# Mutational analysis of an antibody Fv against an acyl carrier protein from Bacillales

Target, acyl carrier protein: MSVKKQVCVLLSDQGCGVLPVDEIGEDMGLFEIGFDSLRYMEFIVLLEEHYGIQWPDDALEISSATKVKDMIGVLEGCL

Starting Fv, with heavy chain (HC) and light chain (LC) each numbered sequentially: VH: EVQLVQSGAEVKKPGSSVKVSCKASGYTFTSYSMHWVRQAPGQGLEWIGYINPSSGTTKYAQKFQGRVTLTSDKSTSTAYMELSSLRSEDTAVYYCARENTYDTILDVWGQGTTVTVSS VL: DIQMTQSPSSLSASVGDRVTITCRASEHIYIFVSWYQQKPGKVPKLLIYNADDLQEGVPSRFSGSGSGTDFTLTISSLQPEDVATYYCQHNLRPFWTFGQGTRLEIK

Folding the sequences together gives this model.
Amino acid sequence: MSVKKQVCVLLSDQGCGVLPVDEIGEDMGLFEIGFDSLRYMEFIVLLEEHYGIQWPDDALEISSATKVKDMIGVLEGCL
Amino acid sequence: EVQLVQSGAEVKKPGSSVKVSCKASGYTFTSYSMHWVRQAPGQGLEWIGYINPSSGTTKYAQKFQGRVTLTSDKSTSTAYMELSSLRSEDTAVYYCARENTYDTILDVWGQGTTVTVSS
Amino acid sequence: DIQMTQSPSSLSASVGDRVTITCRASEHIYIFVSWYQQKPGKVPKLLIYNADDLQEGVPSRFSGSGSGTDFTLTISSLQPEDVATYYCQHNLRPFWTFGQGTRLEIK
């Protein structure tokens, strides 16, 4: 619950992204919400700093199929 | 149950150092960062810094850079705060507090250690 | 370091009053604000996190709001046991900072 809210805020125009937080759904793709490779890396760095974690190397790669909920799932596995 | 038990009160002279301990029990010590917060008499809470016991990573408030050292001992589940070059304004109650990383909050606090610095 | 400035520094209110305490961050901190209550002689207790999420076991008369730089703690109907000092605290990376505190008393 809390992690989903925090991740969506950080993916929004309040954070590293371009859309308002209320336009971000967990079934949406990262490219669909306007992320590119630069915004994505900024987001990962922000998560690592904020949560004090190291993002898994095997989860760094993203594609057009990568969704918001996939990012939440990886983060929850680190916690 | 989760507990943080701190070392006893200290009386120190200006220019000396103090090392406060915080013994953790009831949880996996290396899974949670430990923060240190102080409160001078009649004053507010002041964040000092944290240590991640798993990685050894530390961060310190700018005010304490160069004077504070945070360490931990995994084998005894104990965190330590050492503050050097003590001054009278360092007189305070010093708390350790466990970070719940999932919510980024301080969910368990130690009982506090009174450090008095007087000439 | 990001500074957190609380208003007012102290206030007195009557039982049953609605009480509002504000906190302003010197930089944008999204929703990464917590509110703590400290009663005399006690350790601080968490009330609110993520700006508006109520900690388990905290009475529903407490609520939080805000995002960005301006945040509010509200007590909808003040009770005698709410006499305490209240602190906001930001926890956005890499440093954390407490506000200076707001002392709340009953008239």

All structures and effects on binding reported here were predicted by computation rather than measured.

## Trial 1: LC L92Y

In terms of predicted binding, the LC L92Y variant was essentially unchanged from the template, meaning the best design so far (here the starting Fv). The leucine, in CDR-L3, had only grazed target H50, whereas the longer tyrosine reached target L46. An aromatic ring is a reasonable partner for a leucine, but the new contact brought no evident advantage, and the mutation was not retained.

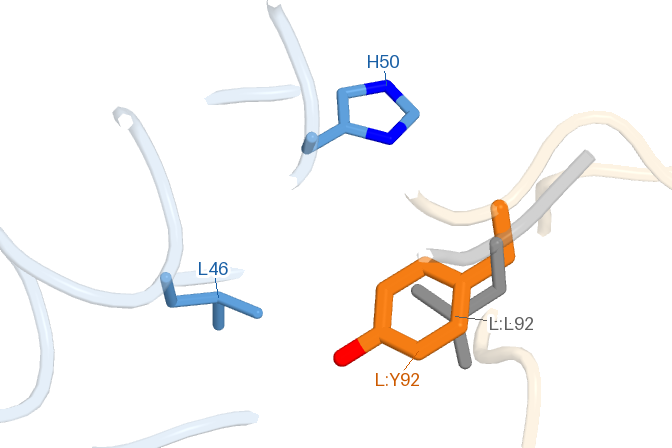
LC L92Y near target L46 and H50, with the old side chain in gray, the new one in orange and target residues in blue. Throughout, dashed lines are the polar contacts of just the one model drawn; the text goes by what most predictions agree on, which may be fewer bonds.

## Trial 2: HC T101R, D103L and T104L

After HC T101R, D103L and T104L, the binder was predicted to hold the target more tightly than the template did. All three positions lie in CDR-H3. HC R101, like the threonine before it, made only marginal contact with target Y51 and L79. HC L103 exchanged the aspartate's hydrogen bond to target S2 for packing against M1, while HC L104 kept the contact with target H50 and extended it to Y51.

Elsewhere, HC Y102 gained a backbone hydrogen bond to target Q6, LC L92 settled against H50, and LC N50 lost its hydrogen bond to S2. Greater nonpolar coverage of the target was a plausible explanation, although no single mutation could be credited. The triple mutant became the template.

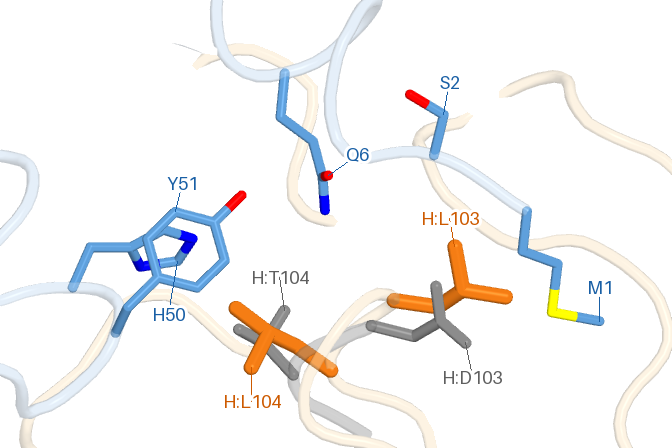
HC T104L and D103L with target M1, S2, Q6, H50 and Y51.

## Trial 3: HC L103I

HC L103I was predicted to be neutral for binding. Isoleucine lay against target M1 just as leucine had, suggesting that this contact at the target's N-terminus was insensitive to where the side chain branched. Leucine was kept.

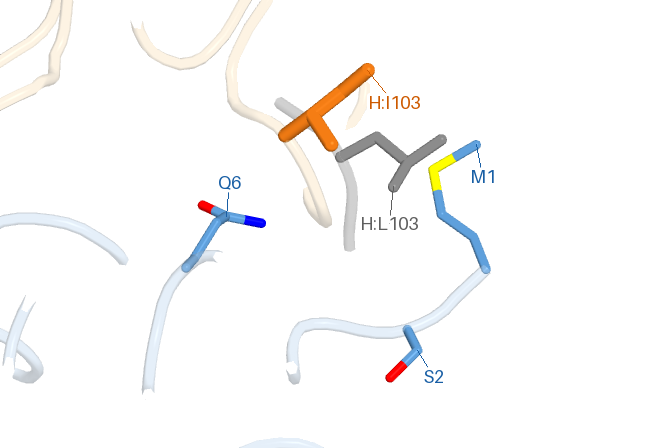
HC L103I with target M1, S2 and Q6.

## Trial 4: LC N50Q

Carrying LC N50Q, the binder was roughly level with the template in predicted binding. In CDR-L2, the asparagine had rested against target K5 and Q6, with a backbone hydrogen bond to K5 and a further hydrogen bond to Q6. Glutamine, longer by a methylene group, preserved all of this except the bond to Q6, which therefore appeared to contribute little. The template was unchanged.

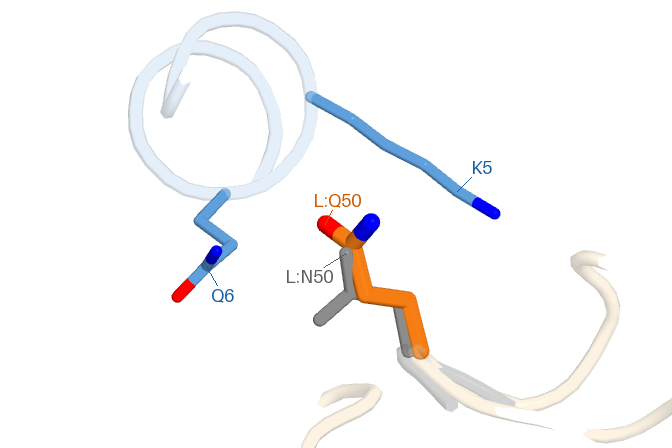
LC N50Q with target K5 and Q6.

## Trial 5: LC P94G

For LC P94G, the prediction was better binding. The proline in CDR-L3 had made no persistent contact with the target, and the glycine only brushed target E49 and H50, while HC Y102 lost its backbone hydrogen bond to Q6. These contacts did not explain the gain. Replacing proline with glycine frees the backbone and supplies an amide hydrogen, which may have let the loop fit the target helix more closely. The mutation was carried forward.

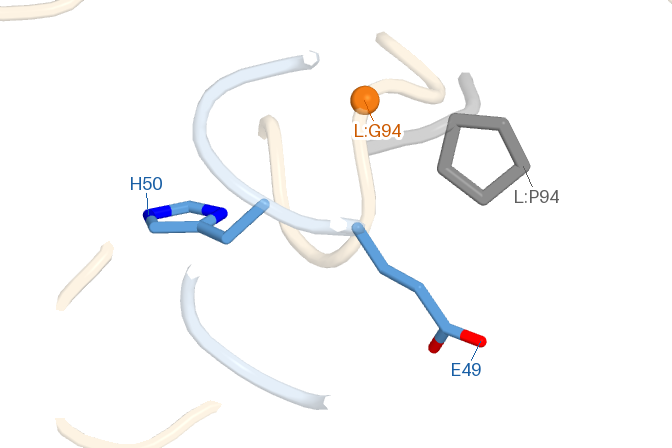
LC P94G with target E49 and H50.

## Trial 6: LC Y30L

The LC Y30L variant showed improved binding in the model. The tyrosine in CDR-L1 had spread across target V9, L10, Q14, G15 and L46, whereas leucine covered only V9 and Q14. New contacts appeared on the other chain, however: HC N52 and K59 formed hydrogen bonds to the backbone of target G52 and E49, respectively, and HC R101 closed against target L79.

The smaller side chain may have allowed the whole Fv to seat differently while still offering a nonpolar surface to target V9. This variant became the template.

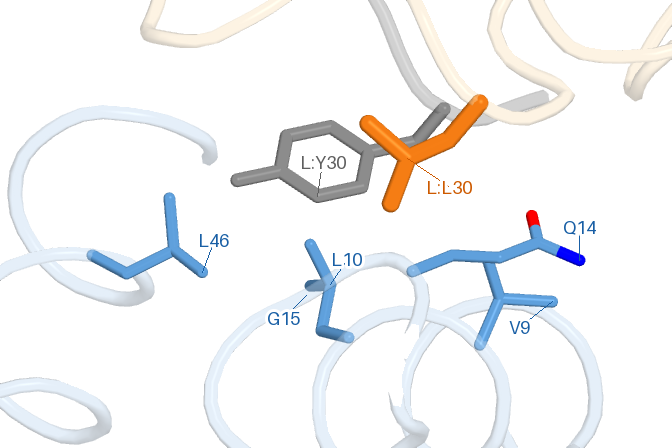
LC Y30L with target V9, L10, Q14, G15 and L46.

## Trial 7: HC L103I, LC L92D and LC G94S

With HC L103I, LC L92D and LC G94S together, the modelled grip on the target was looser than the template's. HC I103 stayed against target M1 and added a backbone hydrogen bond to Q6. LC D92 lay closer to target H50 than the leucine had, and LC R93 gained a main-chain hydrogen bond with that residue. In contrast, LC S94 lost the bond that the template's glycine now made between its backbone and that of target E49. The hydrogen bonds from HC N52, K59 and Y102 to target G52, E49 and Q6 also disappeared.

Since HC L103I had been neutral alone, the LC mutations were the likelier causes. Serine may have disturbed a conformation accessible to glycine, or aspartate may have been poorly suited to the neighborhood of target L46 and the acidic E49. None of the three was retained.

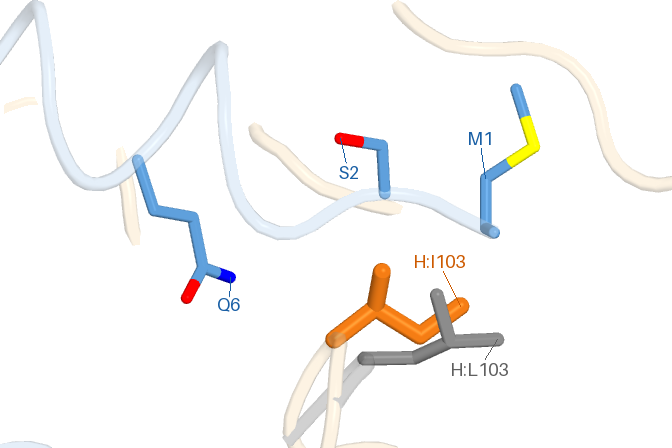
HC L103I with target M1, S2 and Q6.

## Trial 8: LC R93K

LC R93K had a neutral effect on computed binding. In CDR-L3, the arginine had leaned on target L46, formed a salt bridge with E49 and hydrogen-bonded through its backbone to H50. Lysine kept the packing and the backbone bond but not the salt bridge. That particular ion pair thus seemed dispensable, although the positive charge itself remained untested. Arginine was kept.

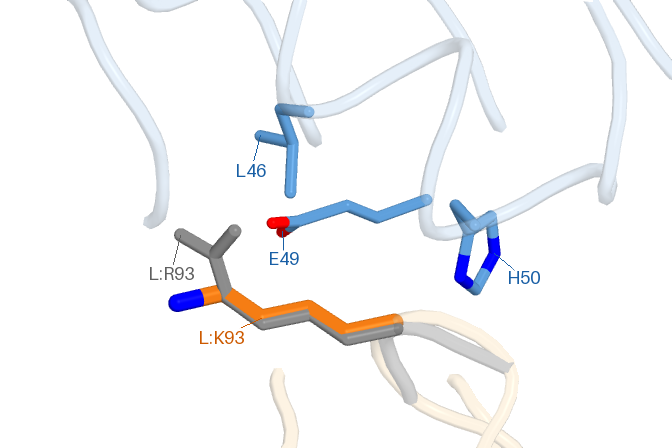
LC R93K with target L46, E49 and H50.

## Trial 9: LC D53N

Bearing LC D53N, the binder was severely impaired in predicted binding relative to the template. The CDR-L2 aspartate had formed a salt bridge with target K5, but asparagine made no lasting contact, and LC N50 also lost its hydrogen bond to target Q6. Because asparagine is nearly the same size and shape as aspartate, the result pointed to the negative charge as the essential feature. The mutation was rejected.

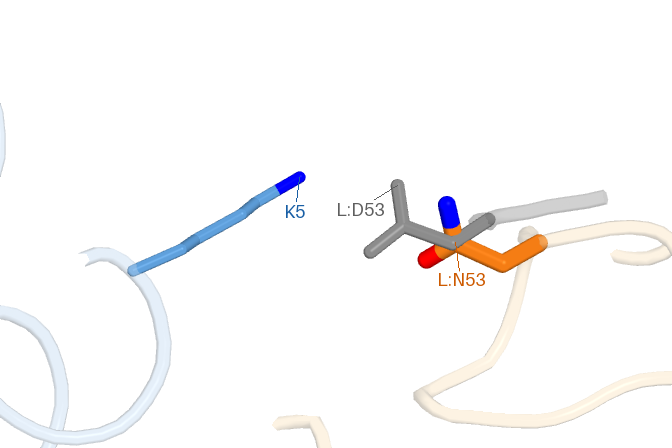
LC D53N with target K5.

## Trial 10: HC L104D

For HC L104D, the expected result was much worse binding. Leucine had covered target H50 and Y51; aspartate stayed against H50 and hydrogen-bonded to it, but lost Y51. LC N50 gained a backbone hydrogen bond to target K5 while losing its packing against Q6, and the bonds from HC N52 to target G52 and from LC G94 to target E49 were broken.

Placing a carboxylate against these rings probably carried a desolvation cost that the new hydrogen bond could not repay. Leucine remained in the template.

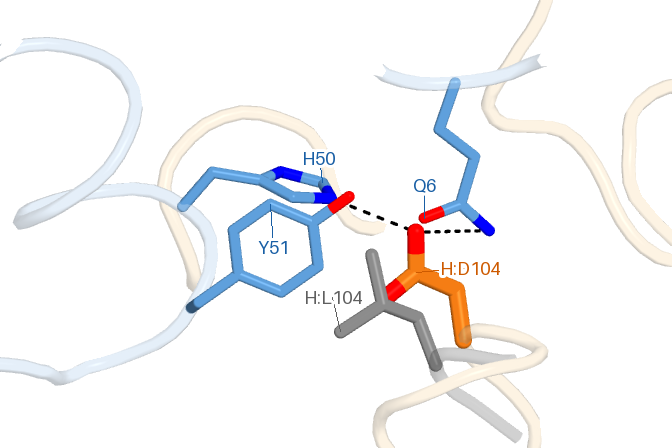
HC L104D with target Q6, H50 and Y51.

## Trial 11: HC I105V and LC L92Y

The variant combining HC I105V and LC L92Y was improved in modelled binding. Neither isoleucine nor valine at HC 105, in CDR-H3, made sustained contact with the target. LC Y92 again replaced a glancing contact with target H50 by packing against L46, and LC L30 now reached target L10. The hydrogen bonds from HC N52 and K59 to the target backbone were lost, so they were evidently not required.

LC L92Y had been neutral in the starting Fv. It may have become useful once LC Y30L had vacated the surface of target L46, but an indirect effect of the valine could not be excluded. Both mutations were carried forward.

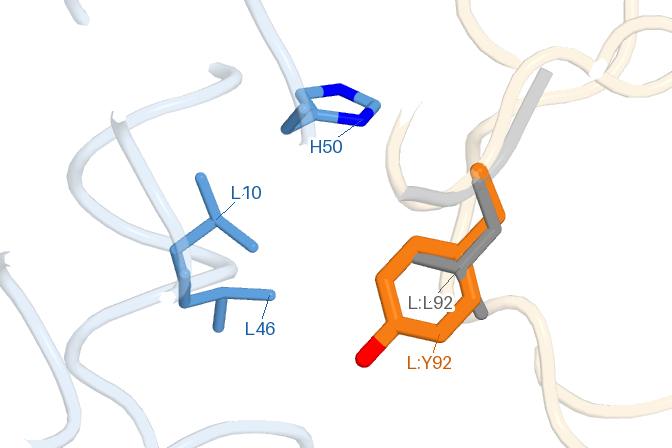
LC L92Y with target L10, L46 and H50.

## Trial 12: HC L103D

After HC L103D, the binder was expected to hold the target about as tightly as the template did. This reversion gave up packing against target M1 and restored the hydrogen bonds to S2 from both HC 103 and LC N50. Polar and nonpolar contacts with the N-terminus appeared interchangeable, which suggested that HC D103L had not been the main source of the gain in trial 2. Leucine was kept.

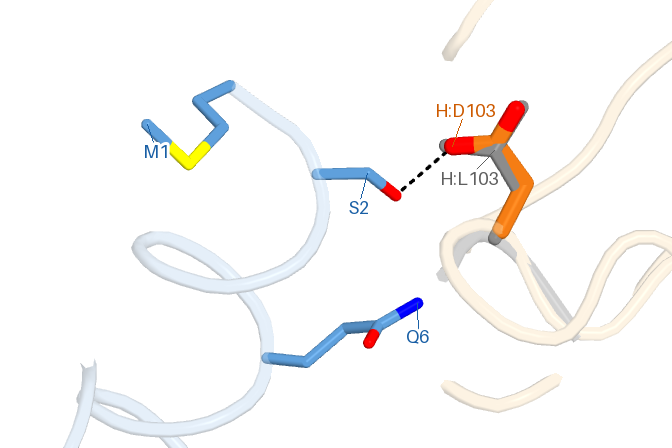
HC L103D with target M1, S2 and Q6.

## Trial 13: HC Y102M and LC F32W

The combination of HC Y102M and LC F32W was predicted to be strongly unfavorable for binding. HC Y102 had nestled against target V3, E76 and L79, with a backbone hydrogen bond to Q6 and a hydrogen bond to the backbone of E76. Methionine kept the packing and added target M1, but made neither bond. In CDR-L1, tryptophan retained the phenylalanine's contacts with target L10 and H50 while exchanging Q6 for L46.

LC N50 gained a backbone hydrogen bond to target K5, but LC L30 and Y92 lost contact with target L10 and L46, respectively. The bulky indole may have displaced its neighbors, and the loss of the tyrosine's hydroxyl and rigid ring may also have mattered. The effects could not be separated, and both mutations were discarded.

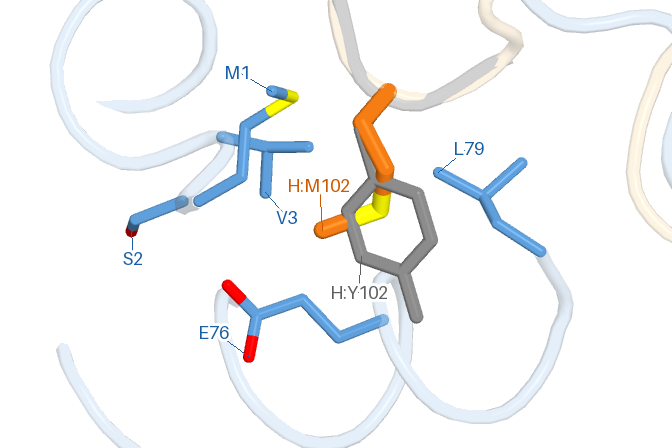
HC Y102M with target M1, S2, V3, E76 and L79.

## Trial 14: HC R101I and LC D53F

Carrying HC R101I and LC D53F, the binder fell far below the template in predicted binding. HC I101 maintained the contact with target L79, although the adjacent HC Y102 lost its packing and hydrogen bond with E76. LC F53 gave up the salt bridge to target K5 and lay against M1 instead. In light of trial 9, removal of that charge could have accounted for the decline, though the isoleucine may have contributed. Neither mutation was adopted.

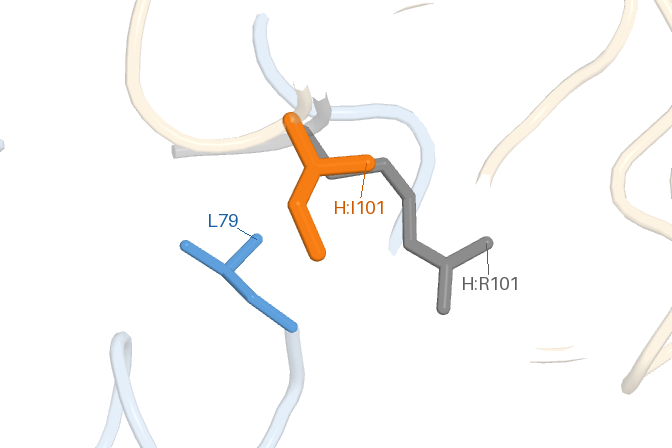
HC R101I with target L79.

## Trial 15: LC N91H

For LC N91H, the prediction was little or no change in binding. The CDR-L3 asparagine had made a backbone hydrogen bond to target H50, whereas histidine touched that residue only lightly. The bond seemed to matter little, perhaps because H50 was also engaged by HC L104, LC F32 and LC R93. Asparagine was kept.

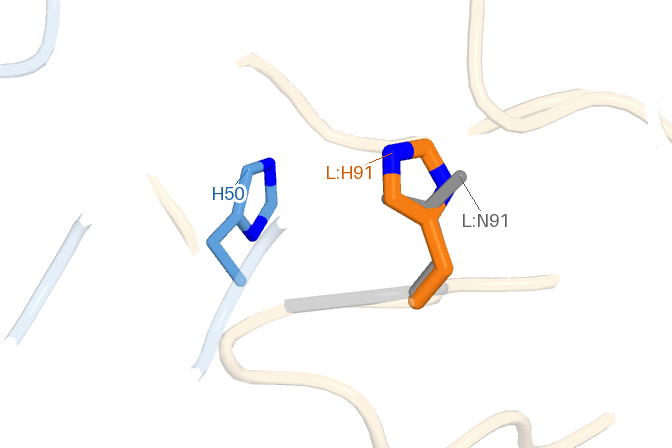
LC N91H with target H50.

## The best design and the preferences of the target

The best design was that of trial 11, which carried HC T101R, D103L, T104L and I105V with LC Y30L, L92Y and P94G. Its interface was modelled with confidence, and its predicted binding was far better than that of the starting Fv.

Final sequence: VH: EVQLVQSGAEVKKPGSSVKVSCKASGYTFTSYSMHWVRQAPGQGLEWIGYINPSSGTTKYAQKFQGRVTLTSDKSTSTAYMELSSLRSEDTAVYYCARENRYLLVLDVWGQGTTVTVSS VL: DIQMTQSPSSLSASVGDRVTITCRASEHILIFVSWYQQKPGKVPKLLIYNADDLQEGVPSRFSGSGSGTDFTLTISSLQPEDVATYYCQHNYRGFWTFGQGTRLEIK

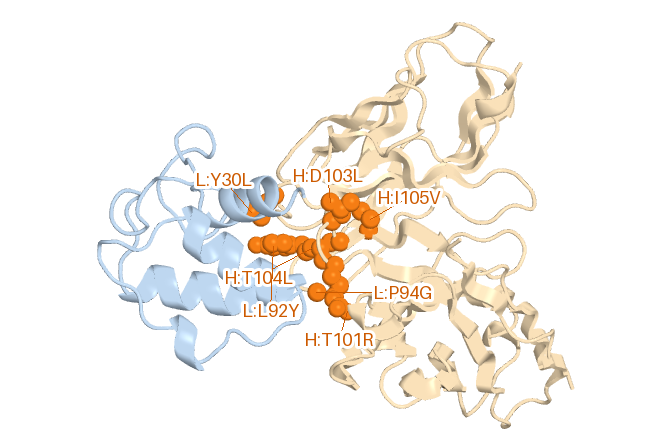
The final complex, with the target in pale blue, the binder in pale orange and side chains that differ from the start as orange spheres.

The predictions most clearly favored an acidic residue at LC 53, paired with target K5 alongside LC D52, and a nonpolar residue such as leucine at HC 104, covering target H50 and Y51. They also favored leucine over tyrosine at LC 30, against target V9, L10 and Q14, and glycine at LC 94, beside the backbone of target E49. With less certainty, since the evidence came from combined mutations, they supported tyrosine at HC 102 against target V3, E76 and L79, phenylalanine at LC 32 against Q6, L10 and H50, and tyrosine at LC 92 against L46.

HC 103 accepted either nonpolar or acidic side chains, and LC 50, 91 and 93 tolerated the similar residues tested. The changes to avoid, according to the predictions, were removing the charge at LC 53 and introducing a carboxylate at HC 104, with caution also warranted over enlarging LC 32, replacing HC Y102, making LC 92 acidic or adding a side chain at LC 94.